# Reading an Alanine-Rich Helix: A Binder for Ribosomal Protein bL9

How does a small protein hold on to a surface made largely of alanine? The target is the large ribosomal subunit protein bL9 from Actinomycetota. The site centers on a helix whose exposed face is mostly small and apolar, so it offers a binder little to grip. Charged side chains, both basic and acidic, fringe that face, and nearby strands and loops add apolar patches and glycines with exposed backbone. A binder has to cover the apolar ground closely while giving the charges suitable partners.

The binder is a 75-residue miniprotein that meets this site with two helices, joined by a short loop. All structures here are computed, and so is every effect on binding; nothing has been measured at the bench.

Target sequence: MAQAILLKDVDSLGKAGEAIDVSPGYLRNYLLPRKLAQPATAGALEEARRRAEAAVEAAREAAERAEENAALLAKTVLTIQHRAGEDGKLYGSVTTKEIAEAIAEARGLKVDRKKIRLDDPIREVGTYMVEIELAGGATARIKTIVAEEK

Starting binder sequence: SMLEGASPVDYIIYNPAVEAIIEEFERAYAIESEDEREEAIGNAFLFANFVFEGLERLLPERRRERLRRAGLPPQ

The predicted pose of the binder on its target:
């Protein structure tokens, strides 16, 4: 038997990316000429496995950090002070920029403004729940109080 | 499909792993030599297969940890 890596899904053999054992003749005369597979060496298989294991561990660690940051933000209350009239309407608005800056000041977390979900800038004093996608794909909802600046 | 007690957050680990796979294929397709490119593409497929294999081993563990932190029975 010879080891090979499938480059395409092949019925009865497997899916692209699988390492398979096939007869040397089948590999040489059918799979290789049709570019359905490539030969696999024990060294190539071991190297790919080692690199994959490192990537999985890095992904696990990234996900854990993102989950921790999301939990921290879920416990956080932002207070943003802004000039407002007596009716509670802001002179101007609170945008994703101000929210990102407030998060950085409150928790030292750098968030991408484009990942802050804010359909419209905030134009009135009040309490808002703001959704943010963090690095690593975790999401958090953060209570944001927009209050009148004196 | 999801088992009882599963949550979409258990799958968050897929995001950074998928990015690593995408980067591997992007590097492979950028290779100018046809022979070297084809070899790198095959290696990228093998890498992706092992990454998904590793993630699948971790999913039950992550679900059990989340339920434990929430004070719920494991499973």
């Amino acid at each position: 038997m010879a080891q090979a890596i499938l480059l395409k899904d092949v019925d009865s053999l497997g899916k692209a990316g699988e390492a398979i054992d096939v007869s040397p003749g089948y590999l040489r005369n059918y799979l290789l000429p049709r570019k359905l597979a490539q030969p696999a060496t024990a060294g190539a298989l071991e190297e790919a496995r080692r690199r994959a294991e490192a990537a999985v561990e890095a992904a696990r660690e990234a996900a854990e950090r993102a989950e921790e940051n999301a939990a921290l933000l879920a416990k956080t209350v932002l207070t943003i002070q802004h000039r407002a009239g007596e009716d509670g309407k802001l002179y101007g608005s609170v945008t994703t920029k101000e929210i990102a800056e407030a998060i950085a000041e409150a928790r030292g977390l750098k968030v991408d403004r484009k990942k802050i979900r804010l359909d419209d800038p905030i134009r009135e004093v009040g309490t808002y729940m703001v959704e943010i996608e963090l690095a690593g794909g975790a999401t958090a909802r953060i209570k944001t109080i927009v209050a009148e600046e004196k | 499909s999801m088992l009882e007690g599963a949550s979409p957050v258990d799958y968050i680990i897929y995001n950074p792993a998928v990015e690593a796979i995408i980067e591997e294929f992007e590097r492979a397709y950028a290779i100018e030599s046809e022979d070297e490119r084809e070899e790198a593409i095959g290696n990228a497929f093998l890498f992706a297969n092992f990454v998904f294999e590793g993630l699948e081993r971790l999913l039950p563990e992550r679900r059990r940890e989340r339920l434990r932190r929430a004070g719920l029975p494991p499973q």

In the starting model, the binder's Phe47, Phe50 and Val51 lie along the target's helix around Ala52, while binder Ile12 and Ile13 cover its far end and the neighboring loop. Binder Glu24 pairs with target Arg51, and binder Glu38 with target Lys35. This is the first working design; a variant replaces it only if it is predicted to do better.

## Helix 1, from target Arg51 to the Gly136 loop

What happens when Arg27, on the binder's first helix, is swapped to Asn?

Predicted binding is about the same, and the working design keeps Arg27. That arginine sits near target Arg51, a pairing of like charges. Asn27 removes the clash but makes no lasting contact of its own, while binder Ile13 gains contact with target Ala63. The repulsion was probably mild, since its removal brings no clear benefit.

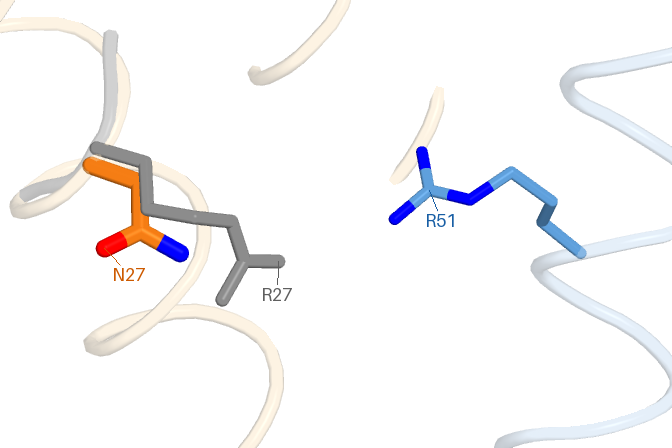
Close-up of Arg27 to Asn, with the old side chain in gray, the new one in orange and target Arg51 in blue. These views use one predicted model apiece and draw its polar contacts as dashes; a bond that most other predictions lack is treated as absent in the text.

Can the same helix take a charge at its start, with Ile12 to Arg, alongside Tyr29 to Glu and Pro73 to Asp?

This triple variant scores level with the working design in silico, so none of its swaps is carried forward. Ile12 lies against target Gly136, Gly137 and Ala138. Arg12 keeps only Ala138 from that group but forms a salt bridge with target Glu67. Positions 29 and 73 touch nothing on the target before or after. Elsewhere, binder Pro16 loses target Ala62 and binder Leu58 loses target Val56. The new charge pair may offset the lost apolar contact, though three swaps made together cannot be separated.

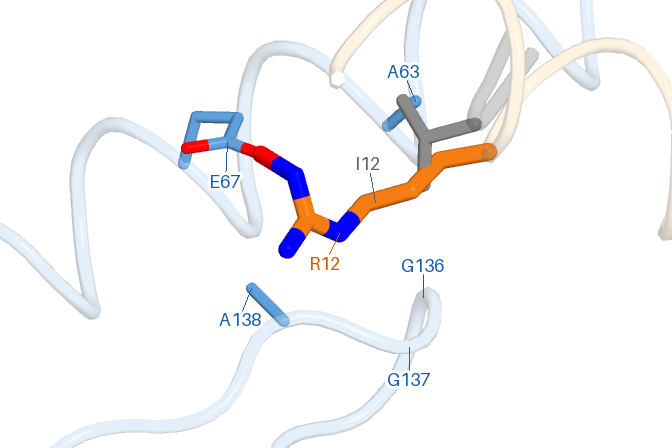
Close-up of Ile12 to Arg, with target Ala63, Glu67, Gly136, Gly137 and Ala138.

## Both helices against the alanine face

How does the interface respond to Ile13 to Val on helix 1, combined with Phe45 to Trp and Val51 to Arg on helix 2?

It underperforms the working design by a wide margin in silico, and all three swaps are dropped. Before the change, Ile13 covers target Ala59 and Arg60, Phe45 lies on Ala16 and Gly17, and Val51 sits against Ala52 and Val56. The variant's predicted placement is too uncertain to assign new contacts. Arg51 would bring a charge to an apolar stretch, which is a plausible cost, but the blame cannot be divided among the three.

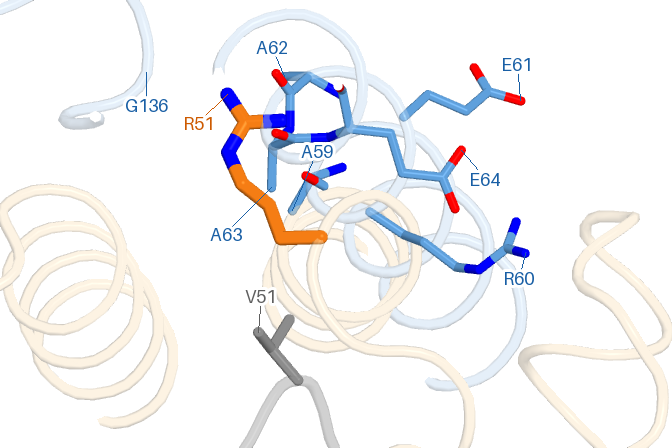
Close-up of Val51 to Arg, with the variant laid onto the earlier design's pose, and target Ala59, Arg60, Glu61, Ala62, Ala63, Glu64 and Gly136.

## Target Lys35 and the apolar groove beside it

What if Glu38, on helix 2, gives up its charge and becomes Ala?

The variant outperforms the working design in silico, and Ala38 is carried forward. Glu38 had held target Lys35 in a salt bridge; Ala38 simply rests against that lysine. Binder Asp35 now supplies the salt bridge, and binder Glu34 also lies alongside. Binder Ile41 reaches target Leu7, while binder Leu46 loses target Ala48. The likely lesson is that Lys35 does not depend on an acid at position 38 when a neighboring acid can serve it.

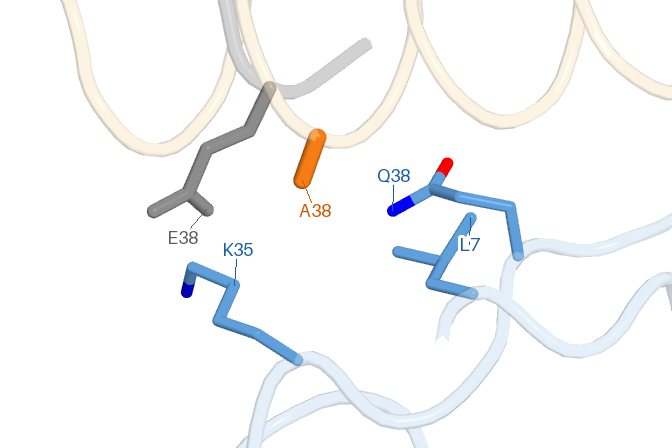
Close-up of Glu38 to Ala, with target Leu7, Lys35 and Gln38.

Would a polar side chain serve at position 46 of helix 2, with Leu46 to Gln?

Predicted affinity decreases, and Leu46 stays. The leucine nestles against target Ile5, Ala44 and Leu45; Gln46 keeps Ile5 and Leu45 but loses Ala44. There are gains elsewhere: binder Val9 meets target Glu67, and the backbone of binder Glu39 hydrogen-bonds to target Gln38. Binder Ala38, however, loses its contact with Lys35. A polar amide probably pays a price for being buried among apolar neighbors, even where it still touches them.

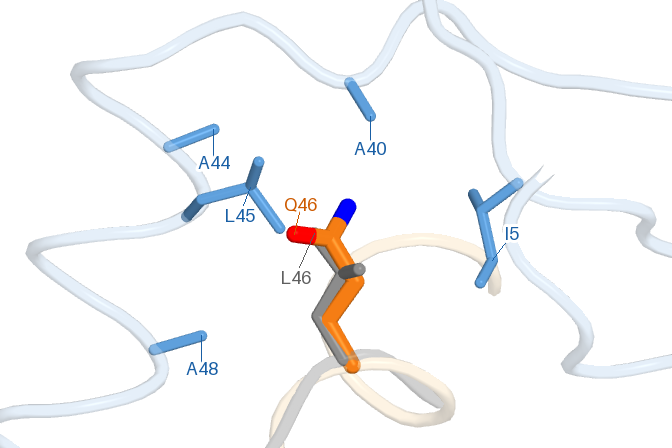
Close-up of Leu46 to Gln, with target Ile5, Ala40, Ala44, Leu45 and Ala48.

## Helix 1 beside Glu67 and Gly136, with its helix 2 neighbors

Do larger or more polar rings help when Ile12 to Phe on helix 1 joins Phe50 to His and Arg62 to Tyr on helix 2?

Predicted binding is far weaker, and the working design keeps all three original residues. Phe12 holds target Ala63, Glu67 and Ala138 but loses the Gly137 contact that Ile12 had. His50 stays on Ala48 and Arg49, trading Leu45 for Ala52. Arg62 gives up its salt bridge with target Glu67; Tyr62 instead lies on Arg60 and Glu64, and its side chain hydrogen-bonds to the backbone of Arg60. Around Lys35, binder Glu34 takes over the salt bridge from Asp35, and Ala38 moves out of contact. The lost charge pair at Glu67 may contribute, but so much contact survives that the size of the drop is not really explained, nor can it be pinned on one swap.

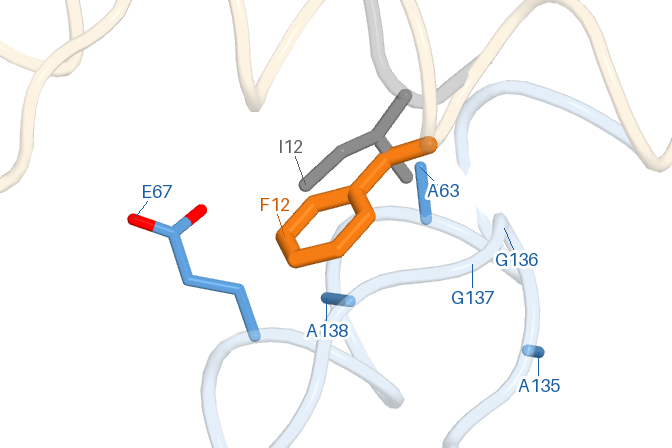
Close-up of Ile12 to Phe, with target Ala63, Glu67, Ala135, Gly136, Gly137 and Ala138.

What follows from Ile12 to Pro and Pro16 to Ile on helix 1, together with Ala48 to Arg on helix 2?

This variant scores above the working design, and all three swaps are carried forward. Pro12 covers less than Ile12 did, keeping target Ala138 and gaining Gly136 while losing Ala63, Glu67 and Gly137. Position 16 goes the other way: Pro16 touched only target Ala59, whereas Ile16 reaches Ala59, Ala62, Ala63, Ala135 and Gly136. Arg48 merely grazes Ala16 and Gly17, where Ala48 had no contact. Binder Asn15 also settles against Gly136, with its side chain hydrogen-bonded to that residue's backbone, and binder Arg62 pairs with target Glu64. The broader apolar cover from Ile16 is a reasonable contributor, but no variant tests it apart from its two companions.

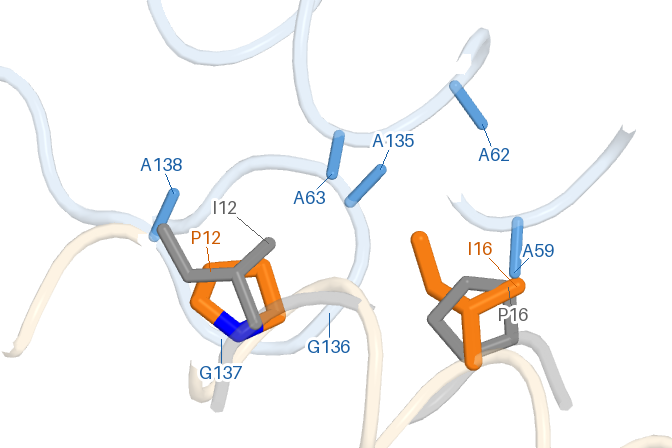
Close-up of Pro16 to Ile and Ile12 to Pro, with target Ala59, Ala62, Ala63, Ala135, Gly136, Gly137 and Ala138.

## Around the turn between the helices

Does the charge of Glu23, on helix 1, matter if it becomes Ala?

Predicted affinity hardly moves, and Glu23 remains. Neither side chain makes a lasting contact with the target, so the flat result is unsurprising. Its helical neighbor Glu24 is the one that pairs with target Arg51.

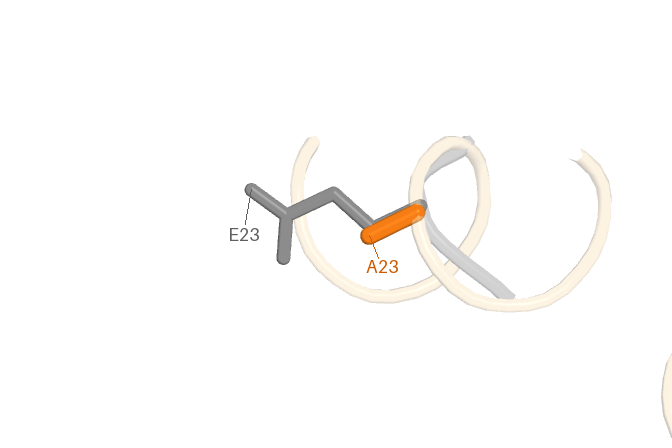
Close-up of Glu23 to Ala, where no target residue is close enough to be drawn.

What does a full charge reversal do near the start of helix 2, with Glu36 to Arg?

The variant performs on a par with the working design in silico, which retains Glu36. Neither the acid nor the base touches the target. Reversing a charge probably matters little here because no target group is in contact to feel it.

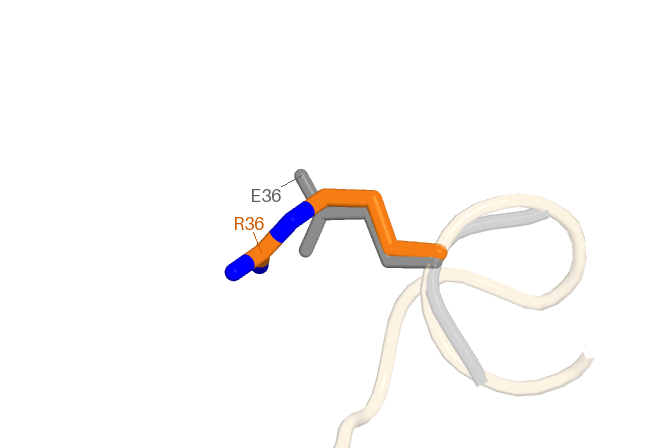
Close-up of Glu36 to Arg, where no target residue is close enough to be drawn.

And in the loop itself, does the shape of an apolar side chain count when Ile31 becomes Leu?

Predicted binding is essentially unchanged, and Ile31 stays. Both residues are apolar and similar in size, and neither meets the target, so the interface has little reason to register the difference.

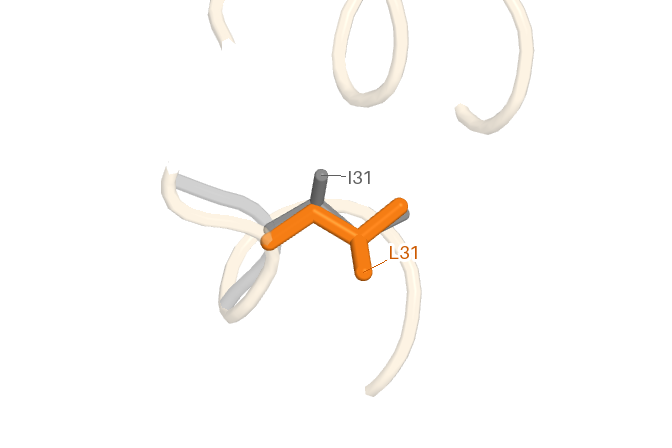
Close-up of Ile31 to Leu, where no target residue is close enough to be drawn.

## Lys35, the alanine face and the groove again

With the other swaps in place, what does returning an acid to position 38 do, as Ala38 to Glu?

It neither gains nor loses appreciably in silico, so Ala38 stays. Glu38 keeps the contact with target Lys35 and adds a salt bridge, and binder Glu34 forms another. Since binder Asp35 already pairs with this lysine in the working design, further acids probably bring diminishing returns.

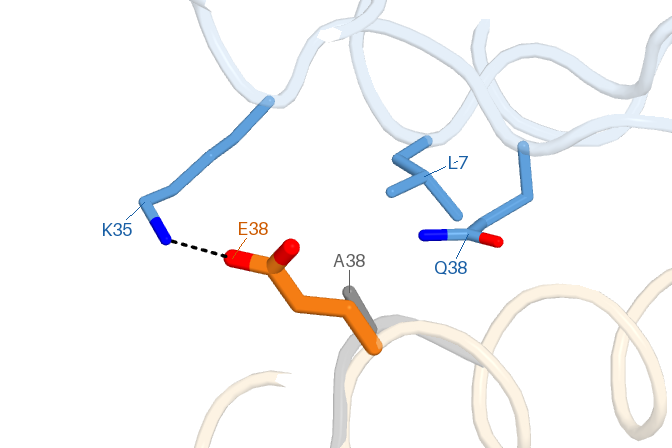
Close-up of Ala38 to Glu, with target Leu7, Lys35 and Gln38.

How much of the side chain at position 16 of helix 1 is needed, if Ile16 is trimmed to Val?

Predicted affinity is about level, and Ile16 is kept. Val16 still touches target Ala59 and Ala135 but gives up Ala62, Ala63 and Gly136. Both side chains are apolar and branched, and the contacts that remain may be enough; the wider reach of Ile16 is not shown to be essential.

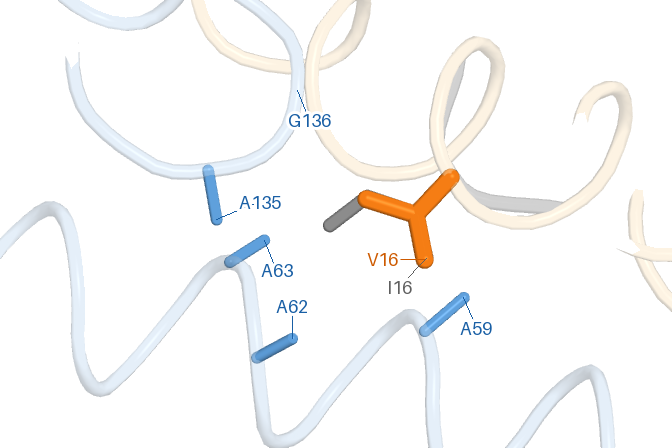
Close-up of Ile16 to Val, with target Ala59, Ala62, Ala63, Ala135 and Gly136.

Can position 39 of helix 2 make more of target Gln38, with Glu39 to His?

Predicted binding stays about where it was, and Glu39 remains. Glu39 only brushes Gln38, whereas the His39 side chain hydrogen-bonds to it. One more polar contact at this edge seems to be worth little, perhaps because both partners can also bond with water.

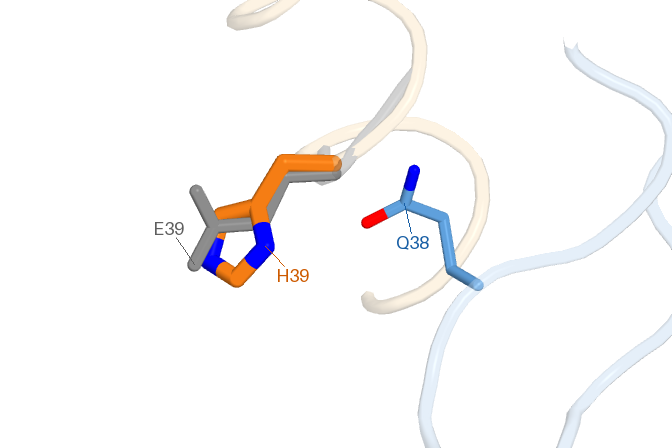
Close-up of Glu39 to His, with target Gln38.

If position 46 stays apolar but changes shape, as Leu46 to Ile, does the groove notice?

The two score about equally, and the working design keeps Leu46. Ile46 holds on to target Ile5 and Leu45, loses Ala44, and picks up Ala40 and Ala48. Apolar character is preserved, which probably matters more here than the exact branching.

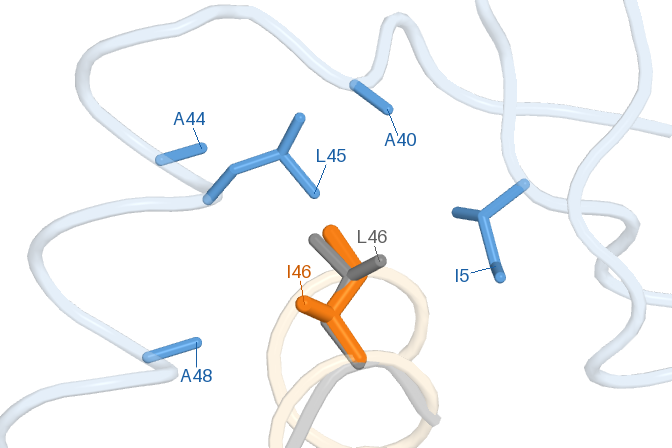
Close-up of Leu46 to Ile, with target Ile5, Ala40, Ala44, Leu45 and Ala48.

## Along helix 2

What becomes of the strand-and-loop patch when Phe45 is swapped to Pro?

The variant scores below the working design, and Phe45 is retained. The phenylalanine covers target Ile5, Leu7, Ala16 and Gly17; Pro45 only skims the last two. Binder Asn43 gains a hydrogen bond to target Gln38 and binder Leu46 gains Ala48. Against that, binder Asp35 loses its salt bridge with Lys35, Ala38 its contact with the same residue, and Ile41 its contact with Leu7. Losing a large aromatic side chain from an apolar patch is the likeliest cost.

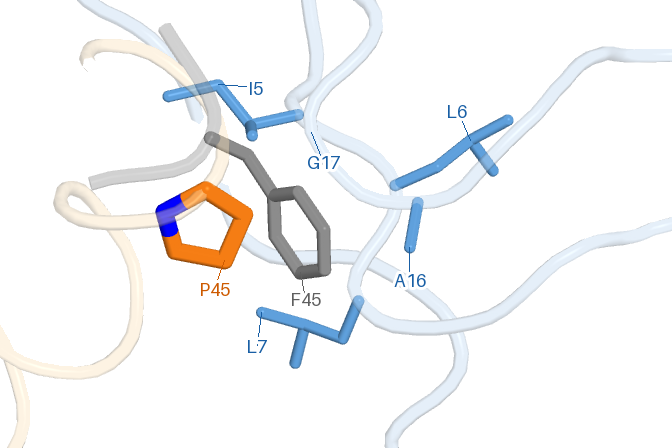
Close-up of Phe45 to Pro, with target Ile5, Leu6, Leu7, Ala16 and Gly17.

Farther along the helix, what does Pro60 to Arg do?

Predicted binding is stronger, and Arg60 is carried forward. Yet neither residue makes a lasting contact with the target. Binder Leu58 gains target Val56, while binder Arg62 loses its salt bridge with Glu64, and this modest exchange does not account for the result. One possibility is indirect: arginine suits a helix better than proline does.

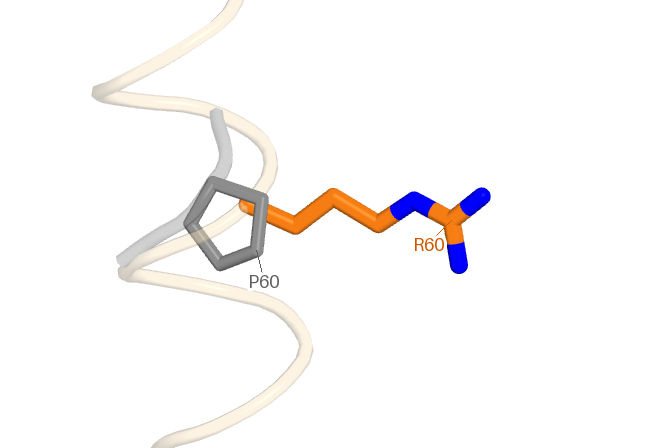
Close-up of Pro60 to Arg, where no target residue is close enough to be drawn.

## The whole interface

The last working design is the overall best, and it outperforms the starting design by a wide margin in silico. It carries Ile12 to Pro, Pro16 to Ile, Glu38 to Ala, Ala48 to Arg and Pro60 to Arg.

Final binder sequence: SMLEGASPVDYPIYNIAVEAIIEEFERAYAIESEDERAEAIGNAFLFRNFVFEGLERLLRERRRERLRRAGLPPQ

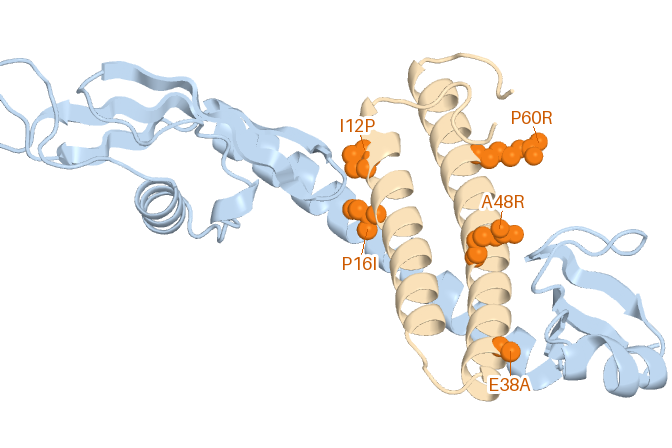
The whole final complex, with the target in pale blue, the binder in pale orange, and the side chains that differ from the start as orange spheres.

What, then, does this target want from a binder? The predictions favor apolar cover wherever the surface is apolar. Position 46 needs a side chain such as Leu or Ile against target Ile5 and Leu45; Gln is predicted to weaken binding there. Position 45 favors Phe over Pro, across Ile5, Leu7, Ala16 and Gly17. Position 16 accepts Ile or Val beside Ala59 and Ala135. In the final model, binder Phe47, Phe50 and Val51 continue this cover along the helix. Their roles are not tested singly, but Arg at 51 and His at 50 each appear in a combination predicted to bind far more weakly, so both call for caution.

At the edges, polar groups need partners. Target Lys35 favors a nearby acid, which Asp35 can provide, so position 38 works as either Ala or Glu in the later design. Binder Glu24 faces target Arg51, and the side chains of binder Asn15 and Asn49 hydrogen-bond to the backbones of Gly136 and Gly17; these are sensible features to keep, though no swap tests them. Position 12 remains open: Pro belongs to a favored combination, Arg to a neutral one and Phe to a poor one.

Above all, the predictions advise against polar groups in the apolar groove and against giving up aromatic bulk at position 45. They also suggest looking beyond direct contacts, since position 60 matters in the model without touching the target.